# Minibinder mutations against the amidase AmpD

The target is 1,6-anhydro-N-acetylmuramyl-L-alanine amidase AmpD from Betaproteobacteria.

Target sequence: MKQEERFYCSAQHLQALDDAGWLGSALWRPSPNHDARPDGCIPDLVVIHHISLPPGEFQKRASTQHIIDFFQNTLDISAHPYFAEIGGQKVSSHFLISRQGQVFQFVSTKQRAWHAGVSEFLGRERCNDFSIGIEMEGDGDSSFEEIQYQQLSILIQNIQKEFPKLQFAGHSDIAPQRKMDPGKFFDWTKLQKTTLIPEKNFPFGLDSR

Starting binder: MLSIAEQLNREILAAAQEAAADRAAGDSGEAADARQERRFYRWQSIFRRMREHGVTEEELRAERRRLRLVAR

Modelled complex:
Amino acid sequence: MKQEERFYCSAQHLQALDDAGWLGSALWRPSPNHDARPDGCIPDLVVIHHISLPPGEFQKRASTQHIIDFFQNTLDISAHPYFAEIGGQKVSSHFLISRQGQVFQFVSTKQRAWHAGVSEFLGRERCNDFSIGIEMEGDGDSSFEEIQYQQLSILIQNIQKEFPKLQFAGHSDIAPQRKMDPGKFFDWTKLQKTTLIPEKNFPFGLDSR
Amino acid sequence: MLSIAEQLNREILAAAQEAAADRAAGDSGEAADARQERRFYRWQSIFRRMREHGVTEEELRAERRRLRLVAR
């Protein structure tokens, strides 16, 4: 029975993904924006993103709810001029880490989320097929919160229990010229240090970018 | 010289006009995606400058109504 482990893995404890690819300690907000990965495809890439809705606003719980609504196709397009622009898009990530350190999950890690767009990782195209997308709430022009890094490290270690061959990239690394997230304020060195993942698994390096 | 509110409102209208032009053209390629990405950061700059100058969204809306910005 895994329920006792799920309770212990809340906050600072590790917890395994369940058999369906869901993290019990996460807040589940299922997105319809997913489909099957190609047959036999096991994820081996984590793509880090940043997001804030409206753009640049991430200090309020309402801002986090806008992101959830966006990934669930329920965003109120009248609430901001930018929402009218994006409201028809069908996108998702697997996880979101809010400014307060809440971890939301939208898509099973065994399924394909729609987060990478046109992309290439070291010669491999269509990065949605083999990756797990993690959104960090923020704007890329300021530091992410310490609690966000703590939760990201725990999340990555939980994912590694199921998928032990992960490599790491930012969205801008796999979609250069088109995307700029997670941006220069994402601390790759901190992530590497807190997870103890070998530097070779960060093929784009640990420098700010 | 335009006031900060007038400058910000012109930038808001320019972003909205660019997005509307992309929708009207049916543009959905990588170039359109890149323009949308850049508009995201334009909005971030607008919010930062509103905070720096103490300008609220309500004040910007009131200024738009008062001046009837038609340049864009």

Every structure, gain, loss and neutral result below is computed rather than measured.

## Step 1: W43Y

Binder Trp43, on helix 2, rests against target Pro55, His80, Pro81 and Tyr82. Tyrosine is superior by the score, and this design becomes the incumbent. It keeps the same neighbours, while binder Ile12 gains contact with target Pro81. The smaller ring may let the binder settle closer to this patch of prolines and aromatics.

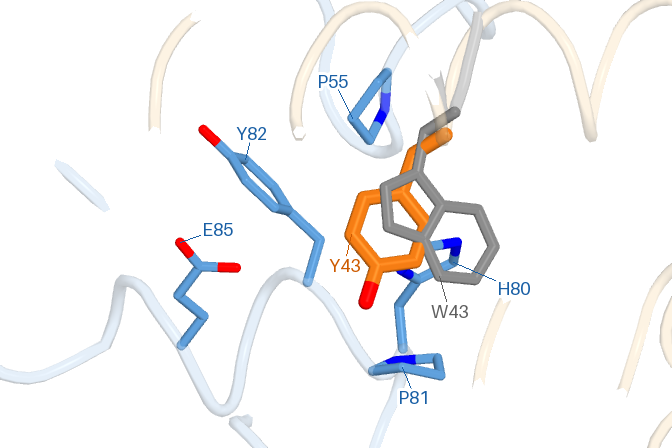
W43Y beside target Pro55, His80, Pro81 and Tyr82, with the old side chain gray, the new one orange and target residues blue. Here and below, any dashes link polar atoms that lie close in one sampled model; the description keeps to bonds found in a majority of the models.

## Step 2: I12R

On helix 1, binder Ile12 touches target Pro81. Arginine is predicted to diminish binding, so the incumbent stays. The variant cannot be placed reliably on the target. Perhaps this version of the binder depends on the small nonpolar contact.

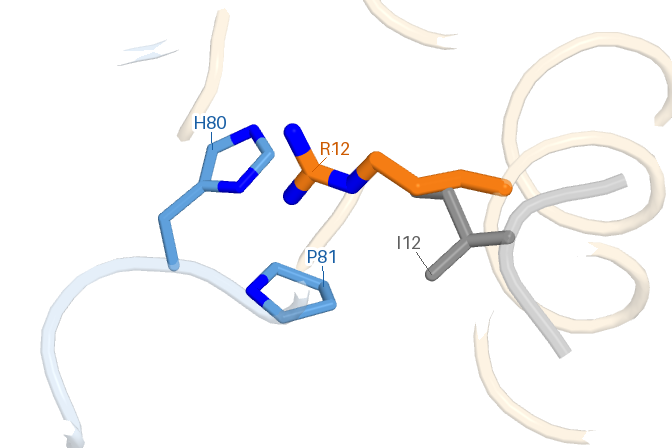
I12R near target His80 and Pro81.

## Step 3: Y43R

Binder Tyr43 lies against target Pro55, His80, Pro81 and Tyr82. With arginine there, the predicted loss is large and the mutation is dropped. No dependable binding mode emerges, plausibly because a flexible, charged chain replaces a flat ring poorly.

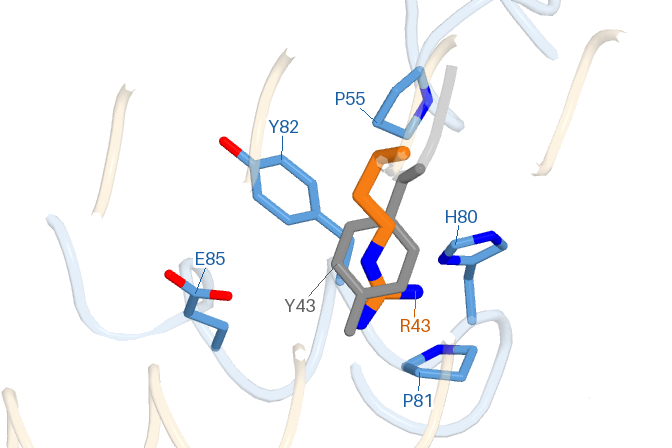
Y43R overlaid on the incumbent's pose, beside target Pro55, His80, Pro81 and Tyr82.

## Step 4: D33F+R61Y

Binder Asp33, on helix 2, forms a salt bridge with target Arg178, while Arg61 on helix 3 only grazes target Ala79. The pair is far inferior by the score and is discarded. The binder's placement becomes uncertain. Losing the charge pair could contribute, but the two mutations cannot be separated.

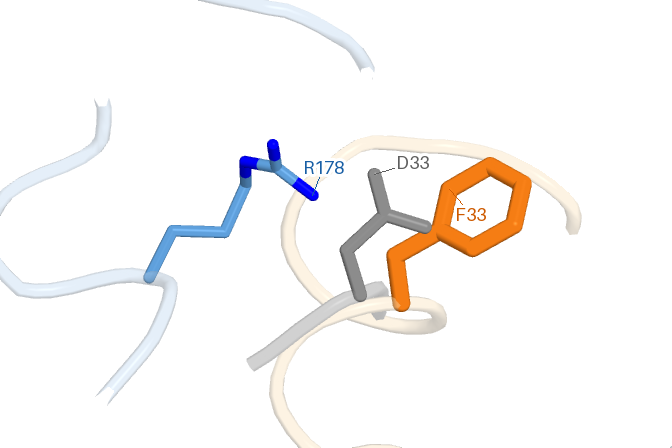
D33F beside target Arg178.

## Step 5: F47L

Binder Phe47, on helix 2, covers target loop residues Gly56 and Glu57. The modelled interface deteriorates sharply with leucine, so phenylalanine stays. With no trustworthy pose, the cause is unclear, though a branched side chain may fit this loop badly.

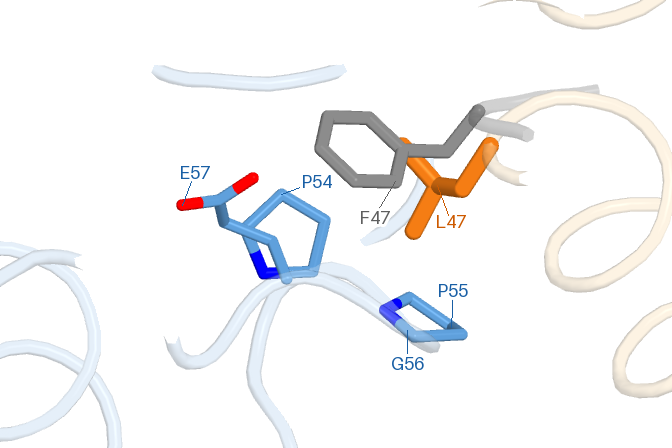
F47L beside target Pro54, Pro55, Gly56 and Glu57.

## Step 6: Y43L

Leucine replaces binder Tyr43, the ring contacting target Pro55, His80, Pro81 and Tyr82. This is predicted to be very damaging and is not kept. The complex again lacks a reliable arrangement. Taken with the arginine result, this suggests the patch needs an aromatic face, and hydrophobicity alone falls short.

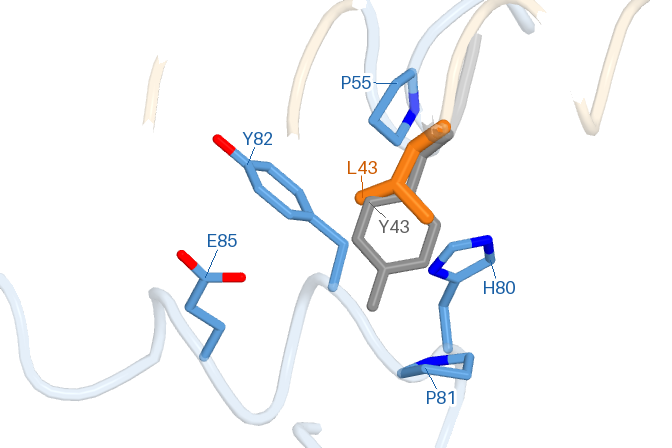
Y43L superimposed on the incumbent's pose, near target Pro55, His80, Pro81 and Tyr82.

## Step 7: E37Y+F47D

Binder Glu37, on helix 2, pairs with target Lys179 and hydrogen-bonds to the Met180 backbone, despite the like charge of nearby Asp181. Binder Phe47 sits over target Gly56 and Glu57. A large predicted loss leaves the incumbent in place. No convincing pose is found. Removing Glu37's polar contacts and putting an acid near target Glu57 could each be responsible.

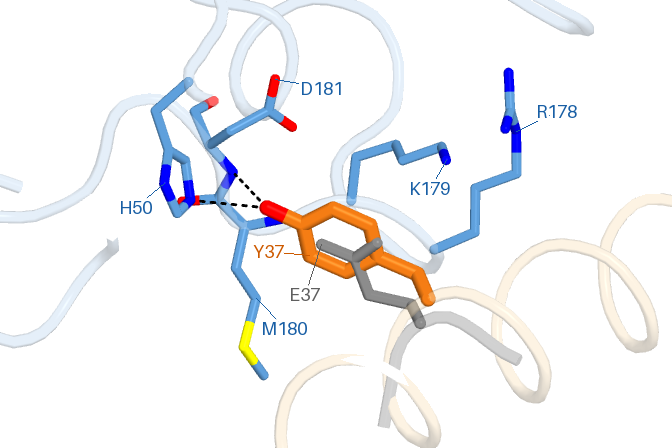
E37Y near target Arg178, Lys179, Met180 and Asp181.

## Step 8: F47Y

This adds a hydroxyl to binder Phe47, next to target Gly56 and Glu57. The variant is inferior by the score and is set aside. Yet Tyr47 keeps those neighbours, reaches target Pro54 and hydrogen-bonds to His80, while binder Arg51 bonds to the target's Gly56 backbone. Binder Glu30 loses touch with target Arg178, but the contacts do not clearly explain the decline.

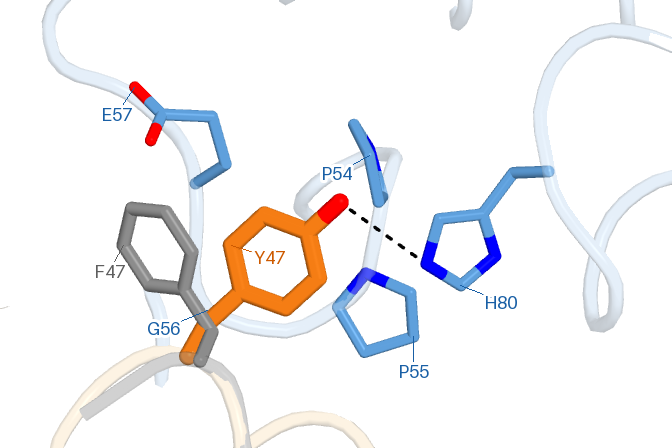
F47Y among target Pro54, Pro55, Gly56, Glu57 and His80.

## Step 9: Q44A

Binder Gln44, on helix 2, touches target Pro55, Gly56 and Asp139, with hydrogen bonds to the Asp139 backbone and to Asp141. Alanine is predicted to boost binding greatly, giving a new incumbent.

Ala44 touches only Pro55. Elsewhere, binder Glu30 reaches target Gln177, binder Phe40 reaches target Asp139, and the Glu57 residues of the two chains come close despite their like charges. Glutamine may have crowded the space between the target's loops, or its hydrogen bonds may not have repaid the cost of burying a polar group.

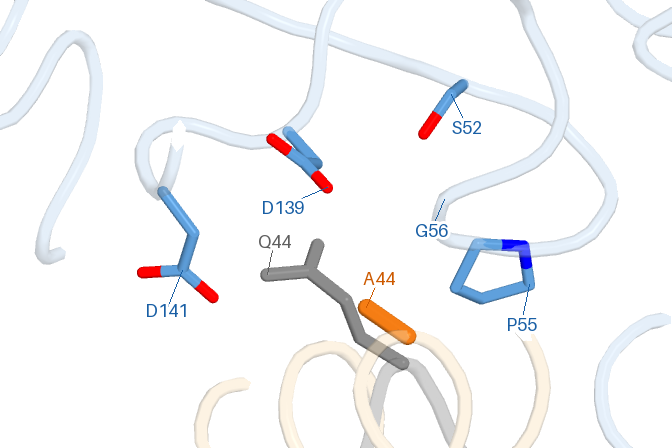
Q44A near target Pro55, Gly56, Asp139 and Asp141.

## Step 10: F40Y+F47S

Binder Phe40, on helix 2, nestles against target His50, Pro55, Tyr82 and Asp139, and Phe47 still covers Gly56 and Glu57. The modelled interface improves, and both mutations join the incumbent.

Tyr40 gives up Asp139 but hydrogen-bonds to both the side chain and backbone of target Ser52. Ser47 retains Gly56 and Glu57 and bonds to the target's Pro55 backbone, and the two Glu57 residues move apart. Hydroxyls plausibly suit these available polar groups, although neither mutation can be credited alone.

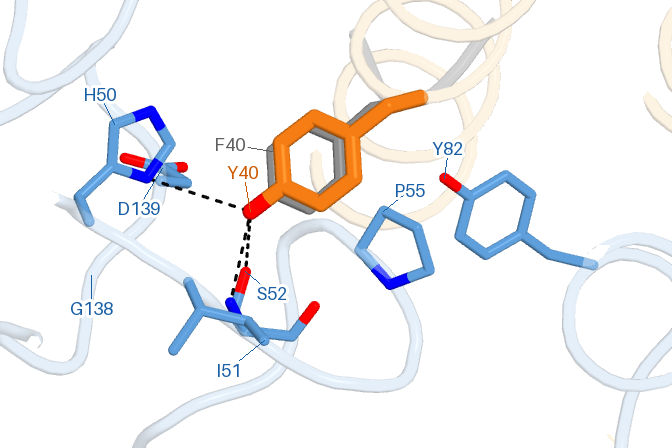
F40Y near target His50, Ser52, Pro55, Tyr82 and Asp139.

## Step 11: Y40S

Binder Tyr40 contacts target His50, Pro55 and Tyr82 and bonds to Ser52. Serine is predicted to be tolerated, but without a gain tyrosine stays. Ser40 keeps only Pro55 and Tyr82, and Ser47 loses its backbone bond. Meanwhile binder Tyr41 reaches target Gly140 and binder Arg51 reaches target Gln59, which may compensate. The previous step's new hydrogen bonds therefore look dispensable.

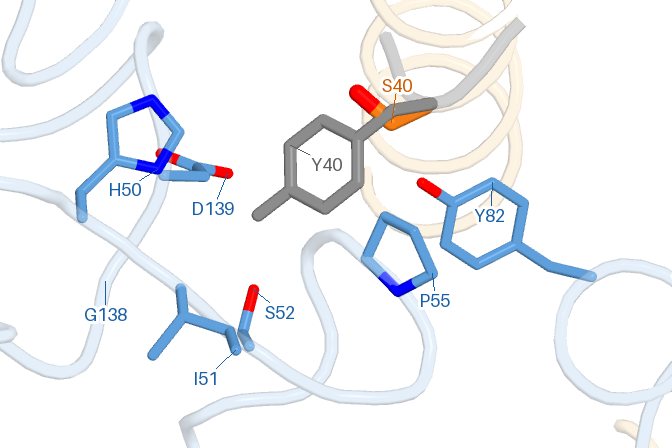
Y40S near target His50, Ser52, Pro55 and Tyr82.

## Step 12: E30I+L60M

Binder Glu30, on helix 2, leans on target Arg178, whereas Leu60 on helix 3 has no lasting target contact. The score is essentially unchanged, and the incumbent stands. Ile30 touches target Gln177 instead, and Met60 also has no stable partner. Binder Gln36 and Tyr43 lose their packing against target Glu85 and Pro81, respectively, at no evident net cost.

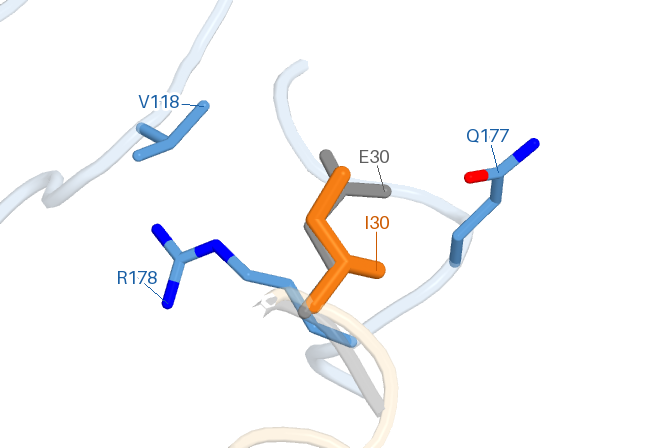
E30I near target Val118, Gln177 and Arg178.

## Step 13: I12R

Binder Ile12 still touches target Pro81, now in a design carrying Tyr40, Ala44 and Ser47. Arginine is predicted to be neutral here and is not adopted. Arg12 keeps the Pro81 contact, and the two Glu57 residues approach again. The contrast with step 2 suggests that the revised helix 2 makes the binder less sensitive at this position.

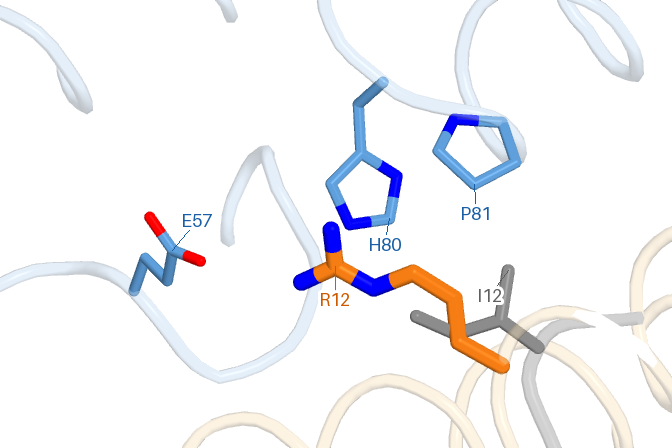
I12R near target Glu57, His80 and Pro81.

## Step 14: E37W

Binder Glu37 lies along target Arg178, Lys179 and Met180, making its salt bridge and backbone hydrogen bond. Tryptophan brings a predicted loss, so glutamate remains. Trp37 touches only Lys179 and makes neither bond. Binder Ile12 also leaves target Pro81, and binder Gln36 loses its hydrogen bond to target Glu85. This basic loop appears to prefer an acid to aromatic bulk, consistent with step 7.

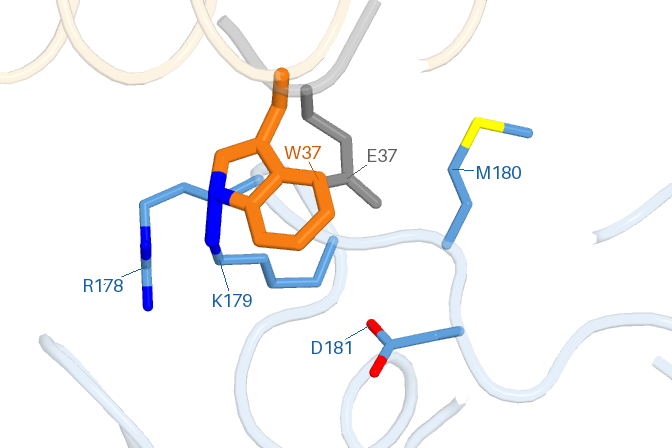
E37W beside target Arg178, Lys179, Met180 and Asp181.

## Step 15: L67F

Binder Leu67, on helix 3, makes no consistent contact with the target. Phenylalanine scores about level and is not carried forward. It finds no steady partner either, which probably explains the indifference.

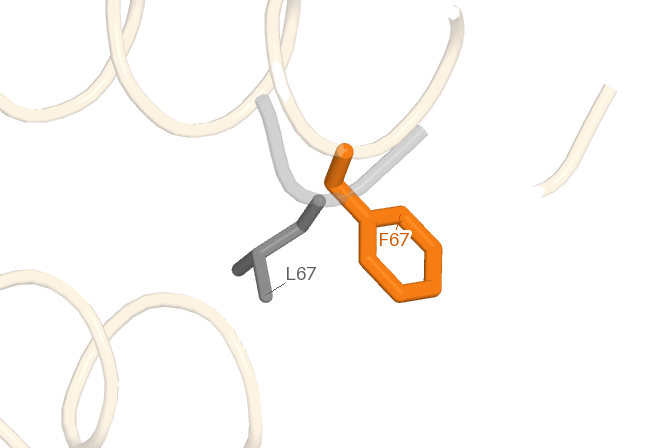
L67F, with no target residue close enough to draw.

## Step 16: Y43G

Glycine removes the binder's Tyr43 side chain from target Pro55, His80, Pro81 and Tyr82. Predicted binding drops steeply, and the incumbent is retained. Gly43 merely brushes Pro55. The binder also loses the Asp33 salt bridge to Arg178, the Gln36 bond to Glu85 and the Tyr40 contact with His50. The ring seems to position the whole helix, and glycine may also destabilize that helix.

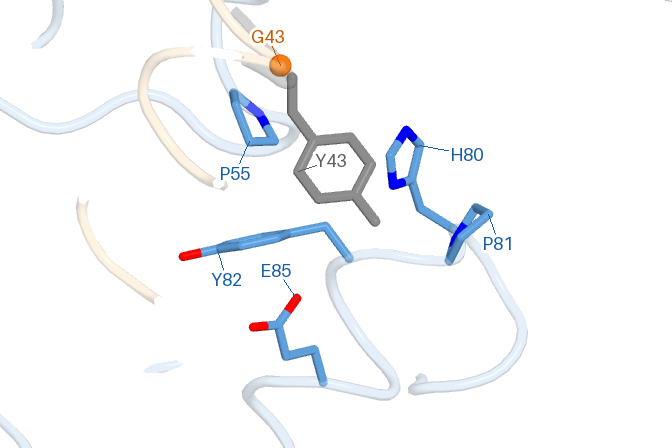
Y43G near target Pro55, His80, Pro81 and Tyr82.

## Step 17: E30I+R49L

Binder Glu30 touches target Arg178, while Arg49, also on helix 2, has no regular partner on the target. The modelled interface is no better or worse, so neither mutation is kept. Ile30 maintains the Arg178 contact, and Leu49 stays uninvolved. As in step 12, position 30 does not seem to need a negative charge.

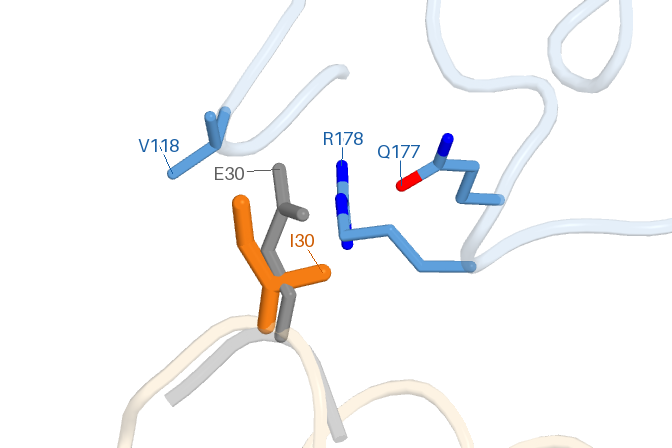
E30I beside target Val118, Gln177 and Arg178.

## Step 18: S45R

Binder Ser45, on helix 2, has no persistent target contact. Arginine is predicted to be tolerated without benefit, leaving the incumbent unchanged. Arg45 does not engage the target either. The salt bridge from binder Asp33 to target Arg178 disappears, suggesting it is not critical by itself.

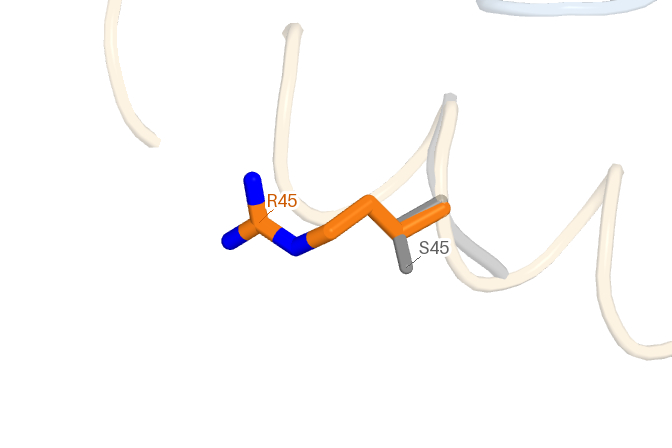
S45R, with no target residue near enough to show.

## The final design

The best design is the step 10 incumbent, F40Y+W43Y+Q44A+F47S. It is far superior to the start by the score, and its interface is predicted with confidence.

Final binder: MLSIAEQLNREILAAAQEAAADRAAGDSGEAADARQERRYYRYASISRRMREHGVTEEELRAERRRLRLVAR

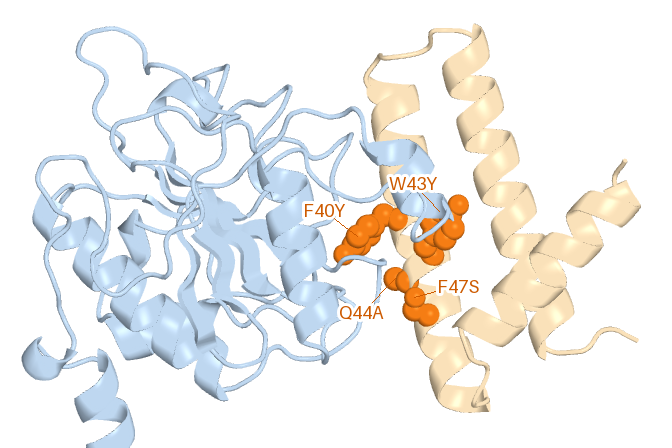
The final complex, with the target pale blue, the binder pale orange and the mutated side chains as orange spheres.

## What this target wants

The predictions favor an interface carried by binder helix 2. Position 43 needs an aromatic ring against target Pro55, His80, Pro81 and Tyr82, preferably tyrosine; avoid arginine, leucine and glycine. Alanine is strongly favored over glutamine at 44, despite making fewer bonds. Keep glutamate at 37 for target Lys179 and the Met180 backbone, and avoid bulky aromatics there.

Serine at 47 is favored in combination with tyrosine at 40, and position 40 then also accepts serine. Leucine and tyrosine at 47 are predicted to be damaging in the earlier background, and aspartate is suspect.

Other modelled contacts are untested by mutation: binder Gln36 with target Glu85 and Gln89, Arg39 with Glu85, Tyr41 with His50 and Met180, Arg48 with Asp141, and Arg51 with the Gly56 backbone. The substitutions tried at binder positions 30, 45, 49, 60 and 67 offer no predicted gain, and tolerance at 12 depends on the rest of the design.